# Minibinder substitutions against FliE

The target was the flagellar hook-basal body complex protein FliE from Shigella sonnei.

Target sequence: MSAIQGIEGVISQLQATAMSARAQESLPQPTISFAGQLHAALDRISDTQTAARTQAEKFTLGEPGVALNDVMTDMQKASVSMQMGIQVRNKLVAAYQEVMSMQV

Starting binder sequence: PSEEERERERRQREAVRLITERALEIKELADDAIAAFEAGDLEEARRLKREFRENVEEFIELLYEKEPDVDPDVAEFLRSIAEALEEEMRR

In silico complex, binder last:
């Protein structure tokens, strides 16, 4: 059975598996670092928020070719992108807490 | 796109790049501090922990400094990071 999926699916699957598994033979792991996740979150928030605002504005103005389903899909993507950014922020805070809790 | 729009996009890309680089450096400091602590090198762990805290302070300042260079939604995200880190530093 092929274990290869899209990069997004592989990252989510490996994260869930690592949290629940002890010592497990790993799939090839993505090399997306924390800083890379931050960069991707910043880019995605900007791009998806701009697209959602543009589509909503066109729909409100009644432009042909803009369906309500398209607007709702763009708004859902923007919401998911913001939740990704919140998760990155929380990981940074958790890393700070871990380092500063060390008794040295 | 207009010349002004291209200049704004250039500033945002540069701000995002710099923020990302600083975050990587902070992550590496955190990893190094933890590794030194786990190896029992407490003098090195203490030094790296201090350096890490100083770098986080500078990172917070960078986030506030770059807010005008990015889209408003990105600026809100940067501010939420800075405020969350400031709250942790007060504890």
């Amino acid at each position: 059975m092929s274990a290869i999926q899209g990069i997004e699916g592989v990252i989510s699957q490996l994260q869930a598996t690592a949290m629940s598994a002890r010592a497990q033979e790993s799939l090839p792991q993505p090399t997306i670092s924390f800083a890379g996740q931050l960069h991707a979150a910043l880019d995605r928030i900007s791009d998806t928020q701009t697209a959602a605002r543009t589509q909503a504005e066109k729909f409100t103005l009644g432009e042909p070719g803009v369906a309500l389903n398209d607007v709702m899909t763009d708004m859902q993507k923007a919401s998911v992108s913001m939740q990704m950014g919140i998760q990155v922020r929380n990981k940074l805070v958790a890393a700070y807490q871990e380092v500063m809790s060390m008794q040295v | 796109p207009s010349e002004e729009e291209r200049e704004r996009e250039r500033r945002q890309r540069e701000a995002v790049r710099l923020i990302t680089e600083r975050a990587l450096e902070i992550k590496e400091l955190a990893d190094d501090a933890i590794a030194a602590f786990e190896a029992g090198d407490l003098e090195e762990a203490r030094r790296l922990k201090r350096e890490f805290r100083e770098n986080v302070e500078e990172f917070i300042e960078l986030l506030y400094e770059k807010e005008p260079d990015v889209d408003p939604d990105v600026a809100e995200f940067l501010r939420s990071i800075a405020e969350a880190l400031e709250e942790e530093m007060r504890r």

All structures and binding effects described here were computed, not measured.

## Trial 1: Lys27Met

Lys27Met produced essentially unaltered predicted binding, so the starting design remained the current lead. On the binder's first helix, methionine kept lysine's contact with target Phe34 and also reached Leu92 and Ala95. Contacts lost elsewhere may have offset this extra packing.

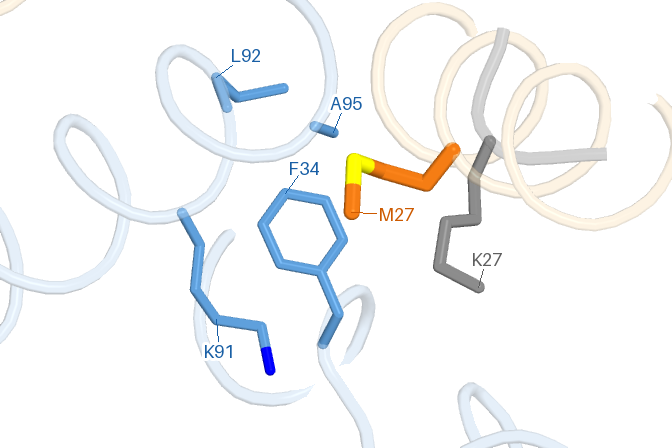
Lys27Met, with the old side chain gray, the new one orange, and target Phe34, Lys91, Leu92 and Ala95 blue. The close-ups each come from a single predicted structure, whose polar contacts are dashed; the text counts only contacts that most of the models share.

## Trial 2: Phe77Asp

Introducing Phe77Asp was predicted to lower binding. Phe77, on the binder's third helix, had rested against target Leu38, Leu42, Ile45 and Gly85. The variant could not be placed reliably, plausibly because a small, charged side chain suited that hydrophobic patch poorly.

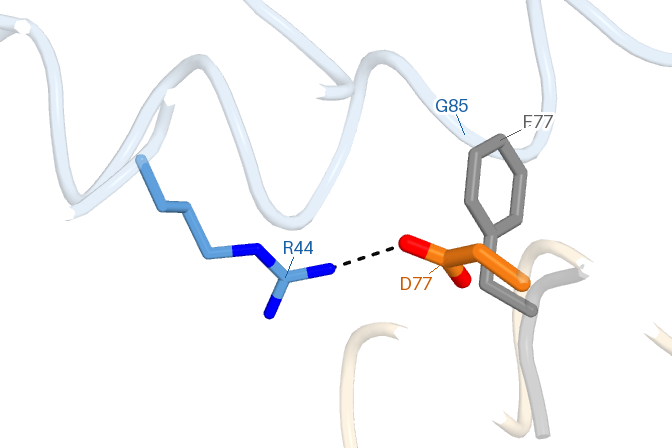
Phe77Asp near target Arg44 and Gly85, with the old binder overlaid on the new pose.

## Trial 3: Ser80Asp

The Ser80Asp variant's affinity was estimated to be close to that of the current lead, and it was not kept. Both side chains at this third-helix position only grazed target Arg89, so the added negative charge apparently contributed little.

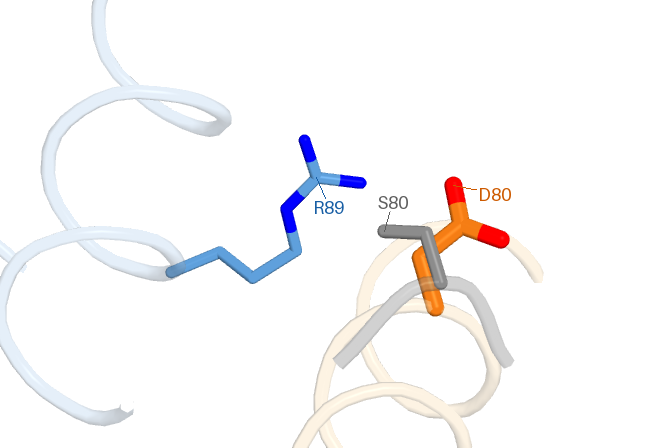
Ser80Asp beside target Arg89.

## Trial 4: Val74Phe + Ile81Glu

Together, Val74Phe + Ile81Glu produced weaker predicted binding. On the third helix, Val74 had touched target Ser46, and Ile81 had lain against target Arg89. The new arrangement was too uncertain to interpret. Added bulk at 74 or lost nonpolar packing at 81 could have been responsible.

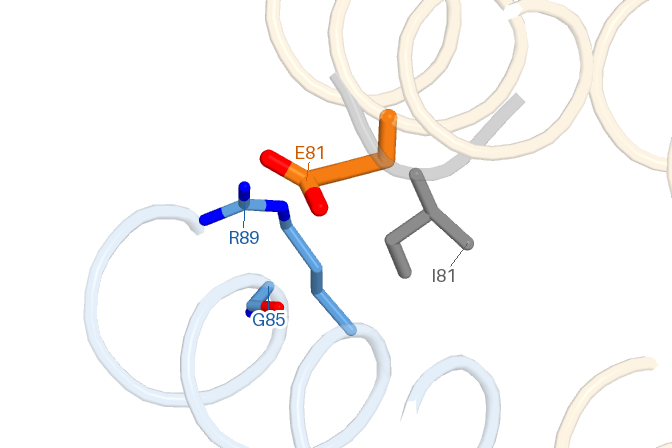
Ile81Glu near target Gly85 and Arg89, with the old binder overlaid on the new pose.

## Trial 5: Arg53Leu + Phe77Thr

Introducing Arg53Leu + Phe77Thr lowered computed binding and left no dependable model of the complex. Binder Arg53, on the second helix, had hydrogen-bonded to target Tyr96 and touched Met100. Leucine's side chain could not supply that bond, while threonine offered far less hydrophobic surface than Phe77. Neither substitution was tested alone.

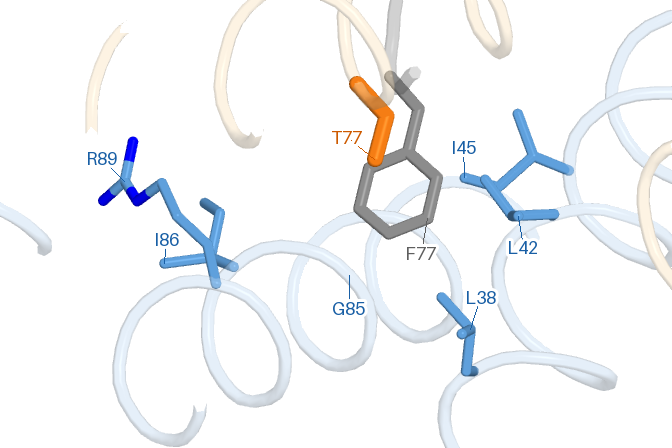
Phe77Thr among target Leu38, Leu42, Ile45, Gly85, Ile86 and Arg89.

## Trial 6: Val16Leu + Phe77Val

Estimated affinity for Val16Leu + Phe77Val was similar to that of the current lead, which stayed in place. The binder shifted, however. First-helix position 16 left target His39 and Leu42 for Gln76 and Val80, while Val77 met target Val80, Met82 and Gly85. The result therefore did not show that valine could replace Phe77 in its original patch.

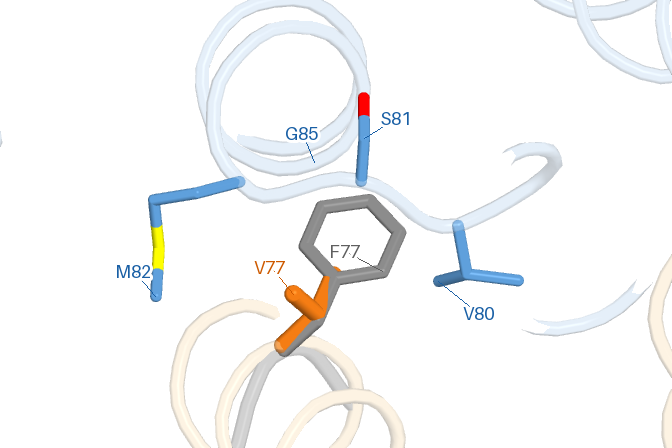
Phe77Val near target Val80, Ser81, Met82 and Gly85, with the old binder overlaid on the new pose.

## Trial 7: Arg53Ile

Arg53Ile produced little change in modelled binding and was not adopted. Isoleucine retained the contact with target Met100 but gave up the hydrogen bond to Tyr96, suggesting that this bond was dispensable.

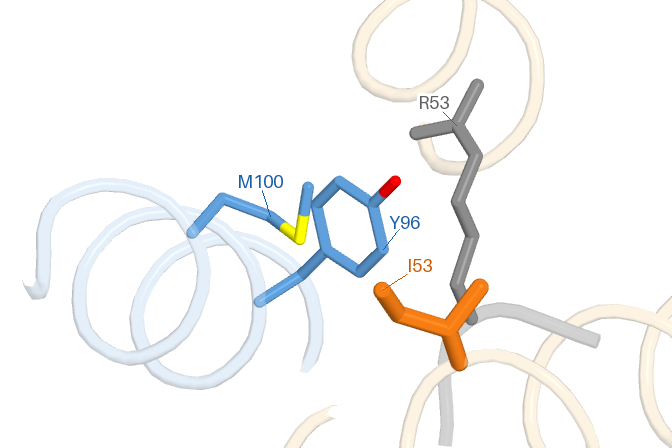
Arg53Ile beside target Tyr96 and Met100.

## Trial 8: Asp73Pro

Introducing Asp73Pro was predicted to raise binding greatly, and this variant became the current lead. Asp73 had touched target Gln49 and formed a salt bridge with the target's own Arg53. Proline kept only the Gln49 contact, so the contacts did not explain the gain. Position 73 lay near the beginning of the third helix, where proline's rigid ring may have steadied the backbone.

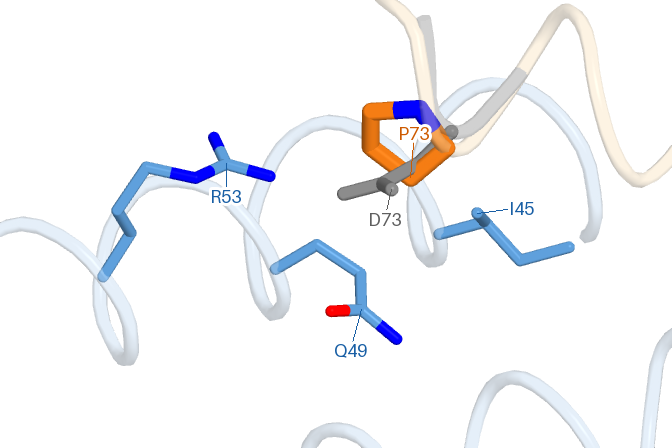
Asp73Pro with target Ile45, Gln49 and Arg53.

## Trial 9: Val16Lys + Arg53Phe

The Val16Lys + Arg53Phe variant's affinity was estimated to be higher than that of the current lead, and both substitutions were carried forward. Lys16 kept valine's contact with target Leu42, lost His39 and formed a salt bridge with Asp43. Phe53 exchanged the hydrogen bond to target Tyr96 for packing across Tyr96, Val99 and Met100. Charge pairing and aromatic packing were both plausible contributors, but their effects were not separated.

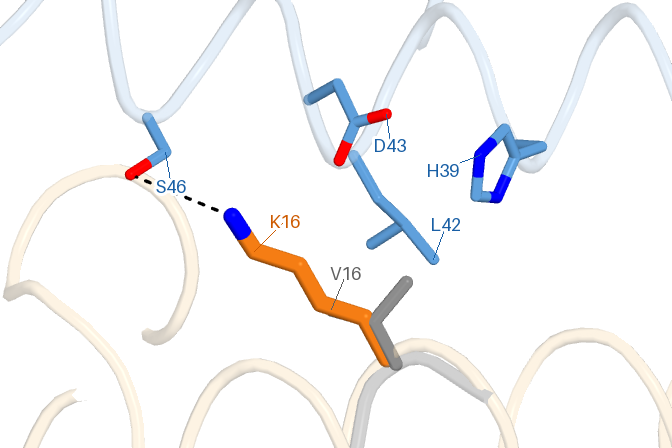
Val16Lys with target His39, Leu42, Asp43 and Ser46.

## Trial 10: Lys16Val + Ser80Asp

Lys16Val + Ser80Asp produced much weaker predicted binding. Valine regained target His39 but lost the salt bridge to Asp43. Binder Ser80, by then hydrogen-bonded to target Arg89, gave way to an aspartate that formed a salt bridge with it. The earlier neutrality of Ser80Asp pointed toward the loss of lysine as the cause, though only tentatively, since that trial used a different background.

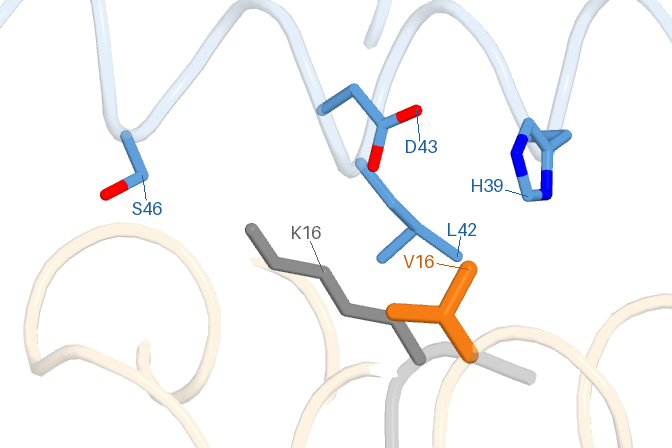
Lys16Val with target His39, Leu42, Asp43 and Ser46.

## Trial 11: Thr20Ala

Introducing Thr20Ala left computed binding about the same, and the current lead stood. Alanine touched target Ala35 and His39 from the first helix just as threonine had, suggesting that the hydroxyl added little.

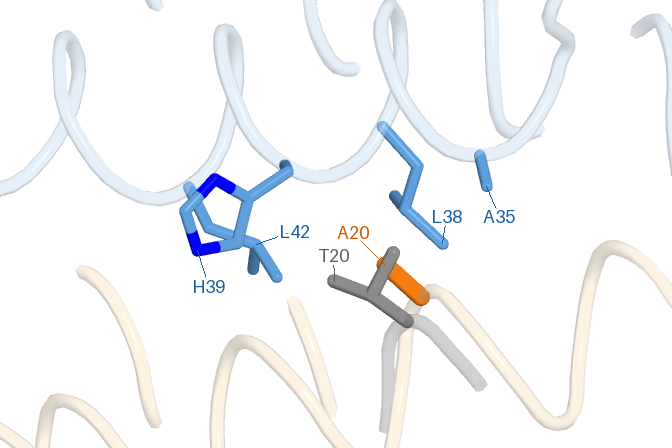
Thr20Ala facing target Ala35, Leu38, His39 and Leu42.

## Trial 12: Thr20Leu

The Thr20Leu variant's estimated affinity exceeded that of the current lead, which it replaced. Leucine kept the contact with target His39 and traded Ala35 for Leu38, part of the patch occupied by binder Phe77. The longer nonpolar side chain probably filled this region better. Binder Leu24 also gained a contact with target Phe34, while binder Lys16 lost its salt bridge, so that bridge appeared not to be essential.

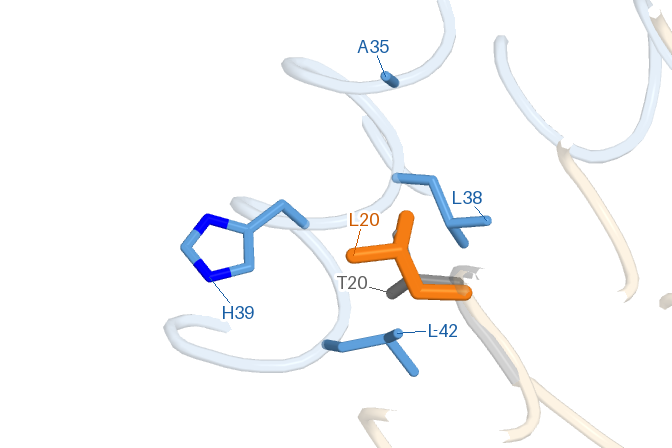
Thr20Leu facing target Ala35, Leu38, His39 and Leu42.

## Trial 13: Leu24Glu

Leu24Glu produced weaker modelled binding. Leu24, on the first helix, had packed against target Phe34 and Ala35, whereas glutamate retained only Ala35. A carboxylate was probably a poor partner for this nonpolar surface, and the return of the salt bridge between binder Lys16 and target Asp43 did not compensate.

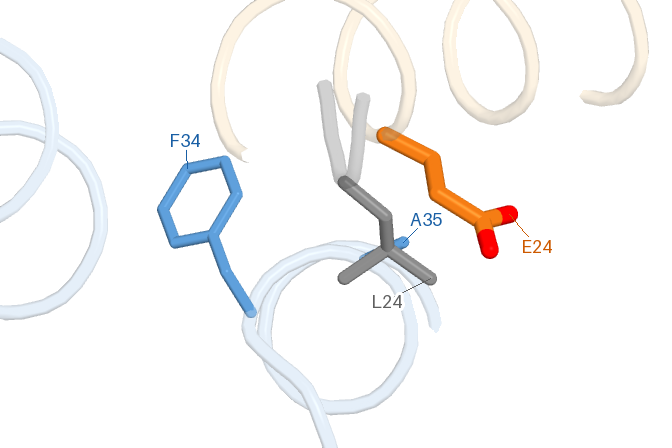
Leu24Glu beside target Phe34 and Ala95.

## Trial 14: Lys27Met

Introducing Lys27Met into the current lead was predicted to leave binding much as it was, and lysine was retained. As in trial 1, methionine added target Leu92 and Ala95 to the existing Phe34 contact. Why the broader packing brought no clear benefit was not evident from the contacts.

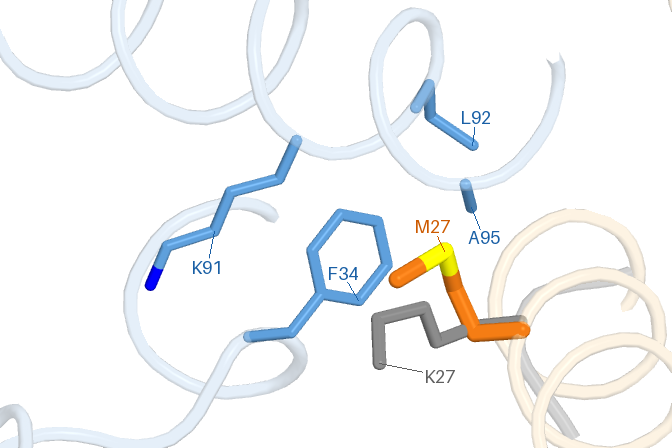
Lys27Met with target Phe34, Lys91, Leu92 and Ala95.

## Trial 15: Glu88Tyr

The Glu88Tyr variant's affinity was estimated to be lower than that of the current lead. Both side chains, near the end of the third helix, lay against target Val93, Tyr96 and Gln97 and hydrogen-bonded to Gln97, so local contacts offered no explanation. The bulkier ring may have disturbed the wider fit, since binder Lys16 lost target Leu42 and binder Leu24 lost target Phe34.

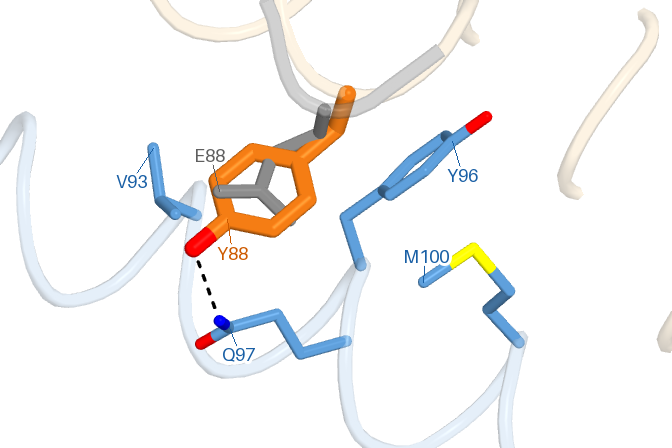
Glu88Tyr with target Val93, Tyr96, Gln97 and Met100.

## Val16Lys + Thr20Leu + Arg53Phe + Asp73Pro

The best design in the series came from trial 12 and carried these four substitutions. It was predicted to bind far better than the starting design, with a confidently modelled interface.

Final binder sequence: PSEEERERERRQREAKRLILERALEIKELADDAIAAFEAGDLEEARRLKREFFENVEEFIELLYEKEPDVDPPVAEFLRSIAEALEEEMRR

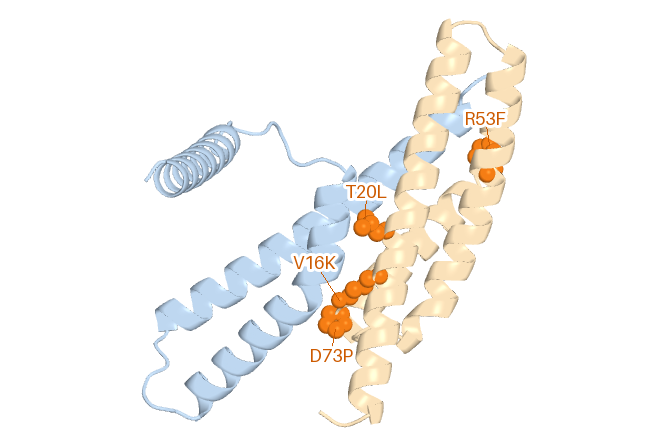
The final complex, with the target pale blue, the binder pale orange and the side chains that differ from the start as orange spheres.

The predictions favored nonpolar coverage of two target surfaces. On one, binder Phe77, Leu20 and Leu24 covered target Phe34, Leu38, Leu42 and Ile45. On the other, binder Phe52, Phe53, Val56, Leu85 and Met89 gathered around target Tyr96 and its neighbors, although only position 53 of that group was varied. Binder Arg46 and Lys49, also untested, hydrogen-bonded to the target's C-terminal backbone.

They also favored proline at binder position 73, glutamate over tyrosine at 88 and, less certainly, lysine at 16 and phenylalanine at 53. Methionine at 27 offered no clear advantage. They argued against acidic side chains at 24 or 77 and against Val74Phe + Ile81Glu, and every variant with a smaller residue at 77 either lost predicted affinity or shifted on the target.